A hydrophobic surface that borders an exposed stretch of backbone poses a double chemical problem: a binder must cover the nonpolar side chains while replacing the hydrogen bonds that the backbone makes with water. The target here, a rhodanese domain-containing protein from Pseudomonadota, offered such a site to an 84-residue minibinder. All structures and binding outcomes were computed, and none was measured.

Target sequence: MFIDVRTRTEAMFVGMPSAVDALVPFVETEDLMTTWDNARSAYKLEPVQDFVPEINRRLKEKQLTKEDIVVLICRSGDRSSRAVNRLAEDGFKRVYTVADGFEGDMSKDGRRNVNGWKNADLPWSYKLDKSKMYFAK

Starting binder: MIFAMFEADDKSILDKKTLDLEYDGIPIIATIPSKAVPANGDPNSVLLVIKNKSDSDKLDEIIDEVIELIEKKYGLKLLKIFKN

The two are predicted to dock like this:
Amino acid sequence: MFIDVRTRTEAMFVGMPSAVDALVPFVETEDLMTTWDNARSAYKLEPVQDFVPEINRRLKEKQLTKEDIVVLICRSGDRSSRAVNRLAEDGFKRVYTVADGFEGDMSKDGRRNVNGWKNADLPWSYKLDKSKMYFAK
Amino acid sequence: MIFAMFEADDKSILDKKTLDLEYDGIPIIATIPSKAVPANGDPNSVLLVIKNKSDSDKLDEIIDEVIELIEKKYGLKLLKIFKN
Repeated sequence: MFIDVRTRTEAMFVGMPSAVDALVPFVETEDLMTTWDNARSAYKLEPVQDFVPEINRRLKEKQLTKEDIVVLICRSGDRSSRAVNRLAEDGFKRVYTVADGFEGDMSKDGRRNVNGWKNADLPWSYKLDKSKMYFAK
Repeated sequence: MIFAMFEADDKSILDKKTLDLEYDGIPIIATIPSKAVPANGDPNSVLLVIKNKSDSDKLDEIIDEVIELIEKKYGLKLLKIFKN
């Protein structure tokens, strides 16, 4: 199973790998995005509480288990690295992160033009599939 | 095209960007867009995008043979084929 763990707005505005089975955000913004994270120079991102339950739901939907291979991708590898470690703590046996992510590393001039799925011209699209999307309860 | 993940026995392959091979007269290109990293570990796997140069439908018919050739030629072990 191949899972995108980026935010919903990232999928919507940056695009999404075509091979991804689902979007399951590891972190998300607050509903109204009222809080700034000075250390990251960005709107604050919070852990998604139902991250593991949603991953388990997507596995069950495909008749897979924690014994099956799960690959995670995020923007540049940081969130997906933390997310696979979180899944391993919950008994997932074969979890991997995509090292370079979807957009890849930032260059010294502040652009993401170095590596990553999108820069490598791998299959991706701005057209989202609703069945793959995440909807909070 | 076919997207797959392989474990690398020889970690020198982690630095390659493409693998070129031929099966039954059909030129095959495998691109390595990224490495895969297990939980709490170092990179040990590669992500491959496998294409035939002619864009023929024959890749789906021969994919099992192509994977076996990749495994033997480059010391890779198939972990997963991803479906769109």

In the starting model, the binder's fourth strand and the loop after it ran along the target, with Lys35, Val37 and Ala39 making backbone hydrogen bonds to target Ala99, Thr97 and Val95, respectively. Neighbouring binder strands and loops covered target side chains including Val71, Tyr96, Trp117 and Leu122. Each round mutated the running best and was compared with it.

## Round 1: Lys80 to Leu

Mutating Lys80 to Leu, in the binder's sixth strand, was a predicted improvement. Lysine had rested against target Ile69, whereas leucine only grazed Met1, Ile69 and Val71. Elsewhere, binder Phe3 gained target Leu122 and binder Phe82 lost target Val71. With so little direct packing, the benefit may have come from removing a charge beside nonpolar residues. This design became the running best.

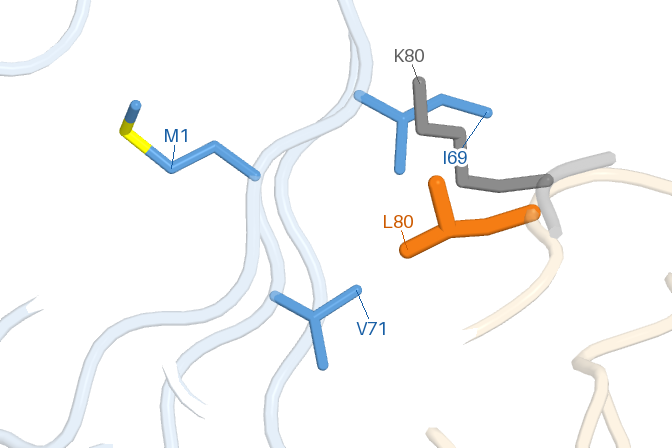
Lys80 to Leu beside target Met1, Ile69 and Val71, with the old side chain gray, the new one orange and target residues blue. Here and below, any dashes link polar atoms that lie close in one sampled model; the text follows the consensus of the predictions, so the two can differ.

## Round 2: Pro38 to Ser

Once Pro38 was mutated to Ser, predicted affinity was far lower. Both residues lay against target Tyr96 from the fourth strand, but the flanking binder residues loosened, Val37 losing its packing on target Thr97 and Ala99, and Ala39 on Val84. Proline's ring restricts the backbone and may have held these neighbours in place.

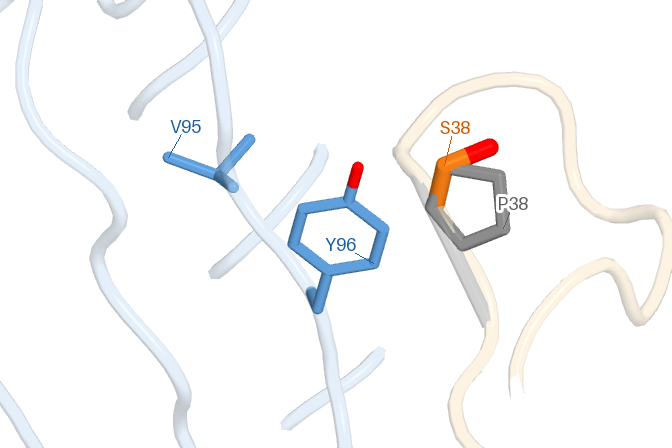
Pro38 to Ser, with target Val95 and Tyr96.

## Round 3: Lys83 to Phe

With Lys83 mutated to Phe in its terminal loop, the binder was predicted to bind about as well as before. Lysine had only brushed target Ala19, and phenylalanine settled against both Ala19 and Pro123. Extra packing at this edge apparently counted for little, and the mutation was not kept.

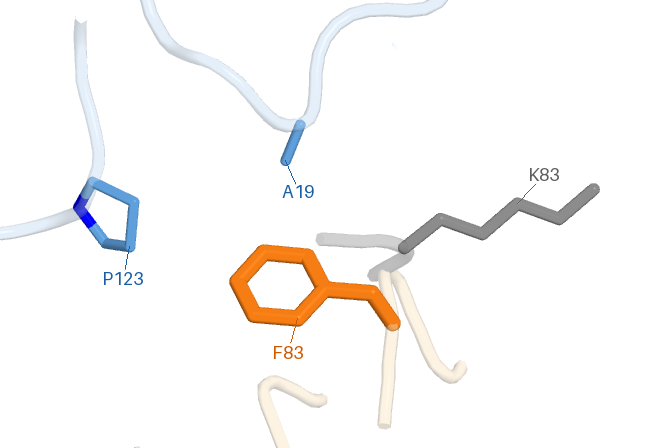
Lys83 to Phe, with target Ala19 and Pro123.

## Round 4: Ala36 to Val and Leu80 to Val

Predicted binding was impaired by Ala36 to Val together with Leu80 to Val. Position 36, in the fourth strand, still lay on target Tyr96, and Val80 packed on Ile69. Binder Ser34 gained hydrogen bonds to the backbone of target Ala99 and Asp100, but Phe3 traded target Trp117 for Pro123, and Val37 lost its packing on Thr97 and Ala99. Either branched side chain could have disturbed the fit, and neither was retained.

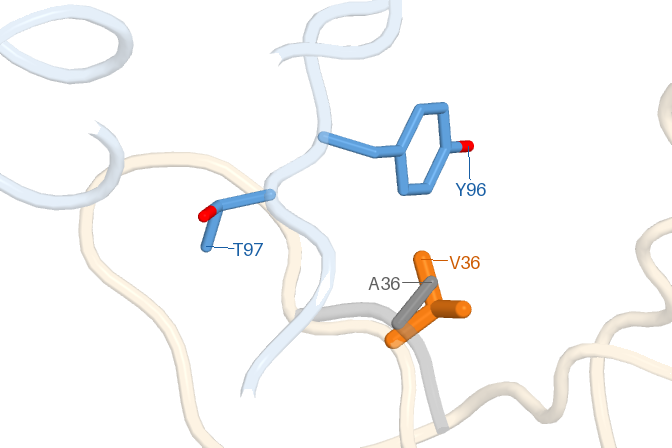
Ala36 to Val, with target Tyr96 and Thr97.

## Round 5: Ser34 to Leu and Lys83 to Phe

Combining Ser34 to Leu with Lys83 to Phe was a large predicted setback. Serine, in the fourth strand, had lightly touched target Val98, Ala99 and Asp100. Leucine packed on Val98, Phe83 made no lasting contact, and the binder shifted. Binder Ile32 reached target Trp117 and Leu122, but Phe3 and Pro33 left Leu122, and Lys35 lost its backbone hydrogen bond to target Ala99. Since Phe83 alone had been neutral, Leu34 was the likelier cause, perhaps because its branched shape fitted poorly beside the paired backbones.

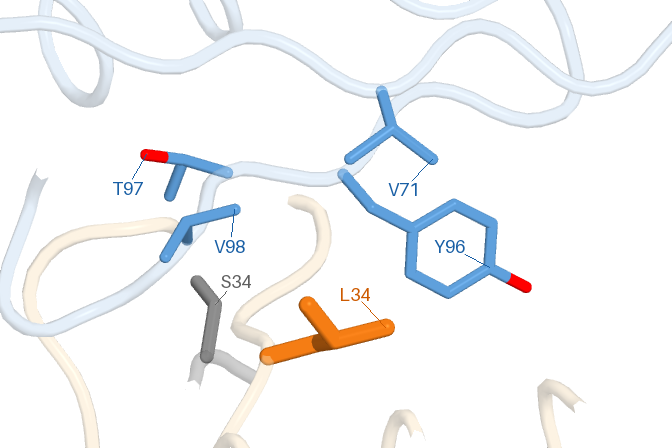
Ser34 to Leu, with the old binder laid onto the new pose beside target Val71, Tyr96, Thr97 and Val98.

## Round 6: Phe3 to Leu

After Phe3 was mutated to Leu, computed affinity was higher. From the first strand, leucine covered target Trp117 and Leu122 just as phenylalanine had, and binder Leu47 now also packed on Trp117. The smaller side chain may have let its neighbour share the indole surface. This design, carrying Leu3 and Leu80, became the running best.

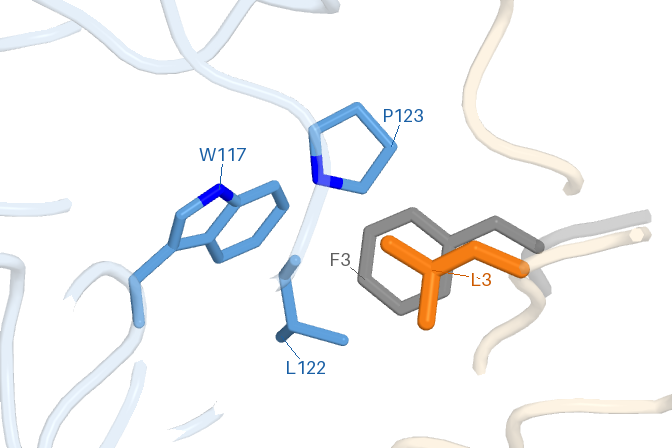
Phe3 to Leu, with target Trp117, Leu122 and Pro123.

## Round 7: Pro38 to Trp

With Pro38 mutated to Trp, the binder was expected to bind far worse. Tryptophan kept the contact with target Tyr96 and added Arg94, yet binder Ala39 again lost target Val84. A small and a large replacement had now fared alike, suggesting that proline's backbone geometry mattered more than contact area.

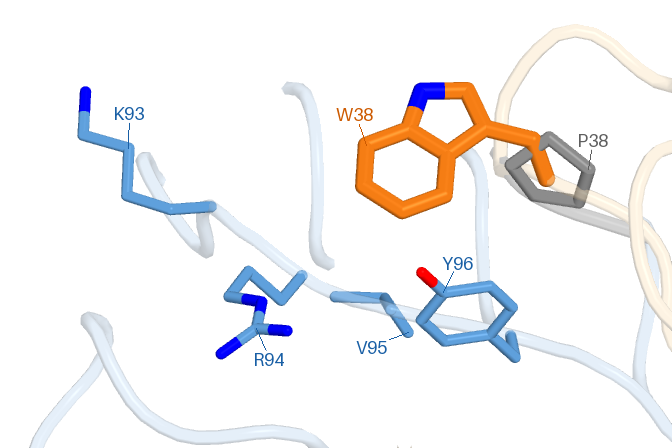
Pro38 to Trp, with target Lys93, Arg94, Val95 and Tyr96.

## Round 8: Ser45 to Tyr and Leu79 to Val

Modelled binding was weakened by Ser45 to Tyr and Leu79 to Val. In the fifth strand, Tyr45 packed on target Tyr96, which serine had only skimmed. In the sixth, Val79 kept target Ile69 but lost Tyr96. Binder Leu80 gained Ile69, while Leu3, Met5 and Val37 lost packing on target Leu122, Val71 and Thr97, respectively. Rearrangement around Tyr96 may have unsettled the wider interface, although the two mutations could not be separated.

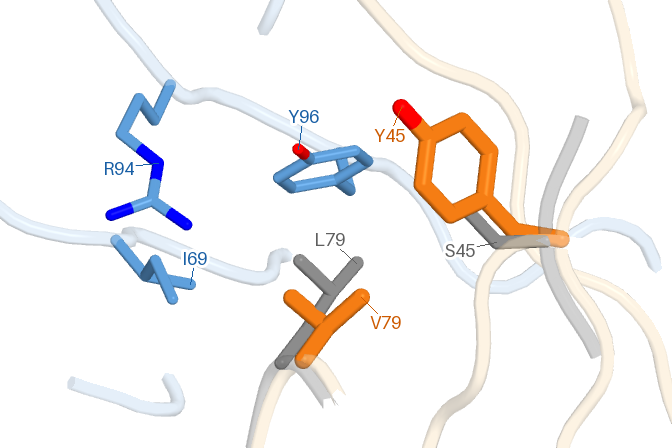
Leu79 to Val and Ser45 to Tyr, with target Ile69, Arg94 and Tyr96.

## Round 9: Phe82 to Met

Mutating Phe82 to Met, in the binder's terminal loop, was a predicted setback. The ring had spanned target Phe2, Ala19 and Trp117. Methionine kept Phe2 and reached Val71 but gave up the other two, and binder Leu3 lost target Leu122. A flexible chain seemed a poor substitute for a flat ring between aromatic residues.

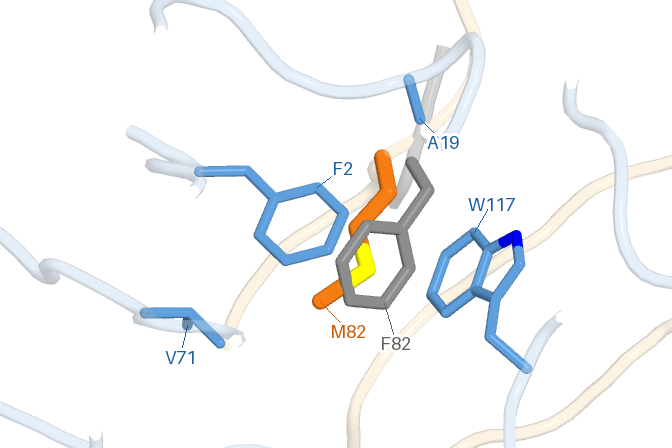
Phe82 to Met, with target Phe2, Ala19, Val71 and Trp117.

## Round 10: Ala39 to Met

Once Ala39 was mutated to Met, expected affinity fell. This loop residue kept its backbone hydrogen bond to target Val95, but exchanged packing on Val84 for Ala88 and Lys93, and binder Leu3 lost target Leu122. The space against helical Val84 appeared to suit a methyl group, with a longer chain diverted elsewhere.

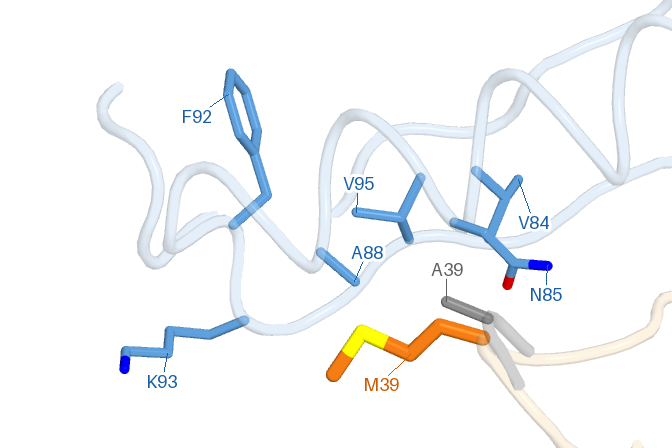
Ala39 to Met, with target Val84, Asn85, Ala88, Phe92, Lys93 and Val95.

## Round 11: Ser34 to Met and Leu80 to Thr

Carrying Ser34 to Met and Leu80 to Thr, the binder was predicted to bind about the same. Met34 extended across target Val98, Asp100, Gly116, Trp117 and Leu122, while Thr80 held no consistent contact. Binder Phe82 gained target Val71, but Leu3 lost Leu122 and Leu47 lost Trp117. Unbranched methionine may have fitted where leucine had not, only to displace existing packing. The mutations might also have offset each other, and neither was kept.

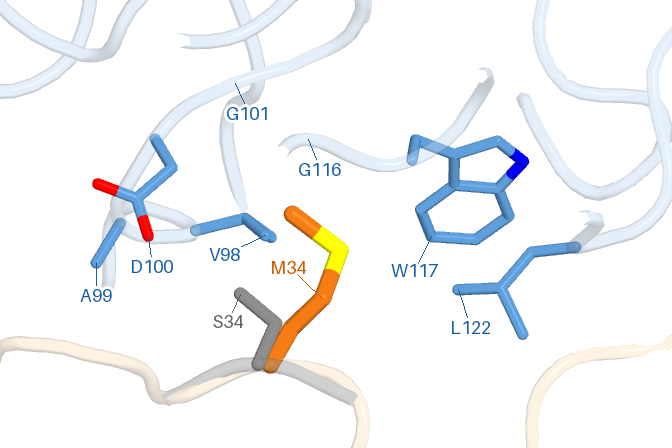
Ser34 to Met, with target Val98, Ala99, Asp100, Gly101, Gly116, Trp117 and Leu122.

## Round 12: Val37 to Ile

Predicted binding was essentially preserved under Val37 to Ile. This fourth-strand residue retained its backbone hydrogen bond and packing with target Thr97 and also reached Ala99, whose backbone gained a hydrogen bond from binder Ser34. The extra carbon was evidently tolerated without clear benefit, and the running best stood.

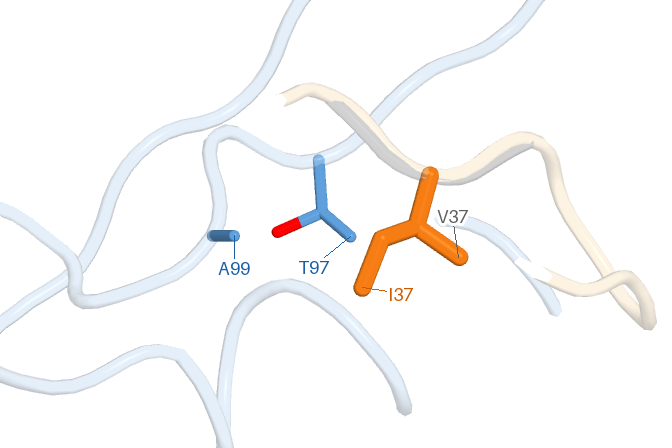
Val37 to Ile, with target Thr97 and Ala99.

## Round 13: Ala39 to Glu

Mutating Ala39 to Glu was a computed setback. Glutamate lay against target Ala88 and lost both the packing on Val84 and the backbone hydrogen bond to Val95. As with methionine, length was the probable difficulty, perhaps compounded here by a charge near nonpolar residues.

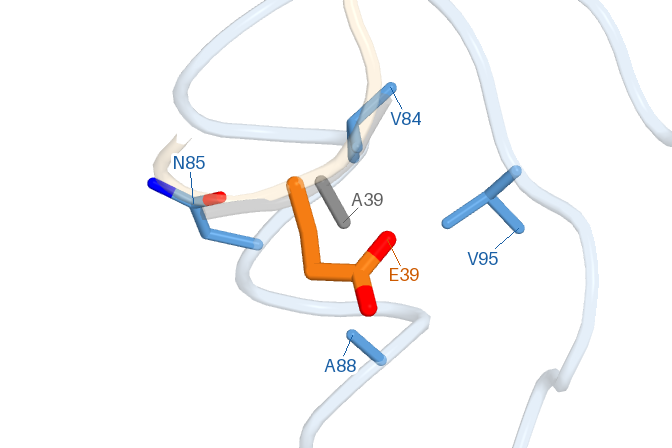
Ala39 to Glu, with target Val84, Asn85, Ala88 and Val95.

## Round 14: Val37 to Lys and Leu79 to Val

Once Val37 to Lys and Leu79 to Val were both in place, predicted affinity rose. Lys37 preserved the backbone hydrogen bond and packing with target Thr97 and added a hydrogen bond to Ser81. Val79 this time held both target Ile69 and Tyr96, and binder Leu80 packed on Val71. Lysine's nonpolar stem and polar tip offered a plausible explanation, but neither mutation was tested alone. Both joined the running best.

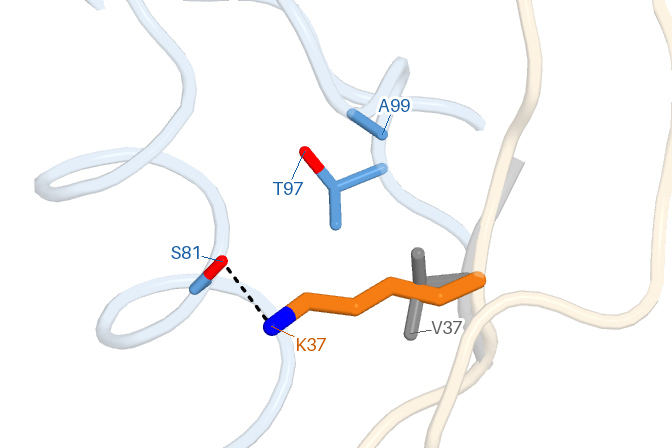
Val37 to Lys, with target Ser81, Thr97 and Ala99.

## Round 15: Phe82 to Gln

With Phe82 mutated to Gln, the binder was modelled to bind far worse. Glutamine packed on target Ala19 and hydrogen-bonded to its backbone, but abandoned Phe2 and Trp117. Binder Leu3, Ser34 and Leu80 also lost their contacts with target Leu122, Asp100 and Val71, respectively. Together with the methionine result, this suggested that the aromatic ring supported the surrounding interface.

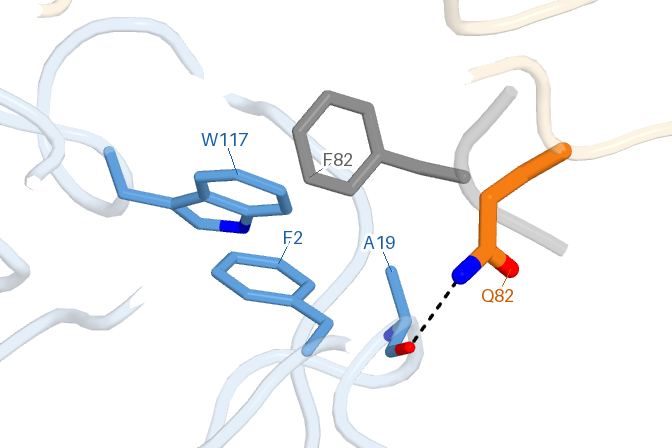
Phe82 to Gln, with target Phe2, Ala19 and Trp117.

## Round 16: Ala36 to Val and Asn40 to Gly

Expected binding was impaired by Ala36 to Val with Asn40 to Gly. Alanine had lightly touched target Thr97, Val98 and Ala99, whereas valine pressed on Tyr96. In the following loop, Gly40 kept its backbone hydrogen bond to target Asn85 but lost asparagine's side-chain bond and packing. Binder Glu7 and Val79 lost target Tyr96, and Met5 lost Val71. Crowding at Tyr96 and a weaker hold on Asn85 could each have contributed.

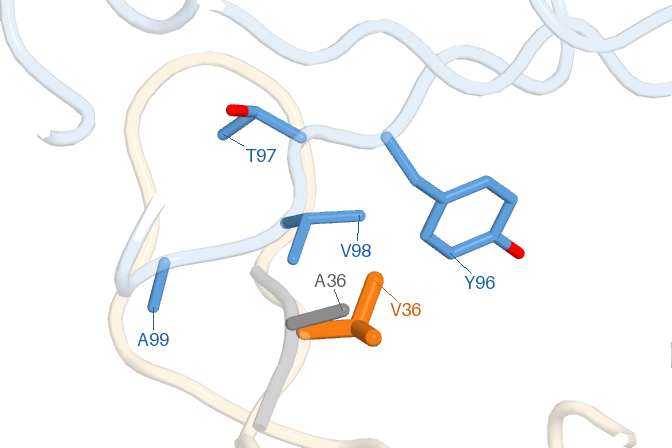
Ala36 to Val, with target Tyr96, Thr97, Val98 and Ala99.

## Round 17: Ser34 to Asp and Val79 to Phe

Pairing Ser34 to Asp with Val79 to Phe was a large predicted setback. Serine had hydrogen-bonded to target Asp100, and valine had packed on Ile69 and Tyr96. The mutant could not be placed reliably on the target, so no new contacts explained the result. Repulsion between the two aspartates and crowding by the phenyl ring were both possible.

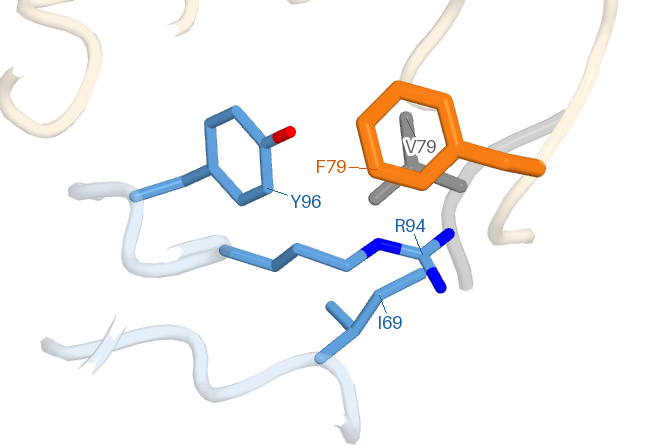
Val79 to Phe, with target Ile69, Arg94 and Tyr96.

## The resulting design

The best design overall came from round 14 and carried Phe3 to Leu, Val37 to Lys, Leu79 to Val and Lys80 to Leu. It was predicted to bind far better than the starting binder, with a confidently modelled interface.

Final binder: MILAMFEADDKSILDKKTLDLEYDGIPIIATIPSKAKPANGDPNSVLLVIKNKSDSDKLDEIIDEVIELIEKKYGLKLVLIFKN

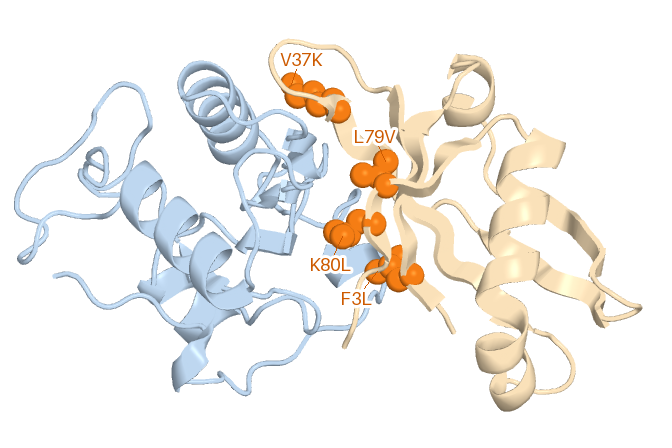
The whole final complex, with the target pale blue, the binder pale orange and the side chains that differ from the start as orange spheres.

The predictions favored a binder that kept its backbone paired with target Val95, Thr97 and Ala99, with proline at binder position 38 and alanine at 39 against target Val84. Polar side chains lined this segment in the best design: Ser34 met target Asp100, Lys37 met Ser81 and Asn40 met Asn85, while Glu7 on the first strand reached Tyr96. Their individual contributions were not isolated.

On the nonpolar surface, the predictions favored leucine at binder position 3, sharing target Trp117 with Leu47, and phenylalanine at 82, spanning target Phe2, Ala19 and Trp117. Aliphatic residues at 79 and 80, together with Met5, covered target Ile69, Val71 and Tyr96. The predictions disfavored replacing Pro38, lengthening Ala39, removing the ring at 82 and probably placing leucine at 34. Valine at 36, tyrosine at 45, aspartate at 34 and phenylalanine at 79 were also suspect, although each was tested only alongside another mutation. Added bulk brought no predicted gain when it cost the backbone pairing or the packing already in place.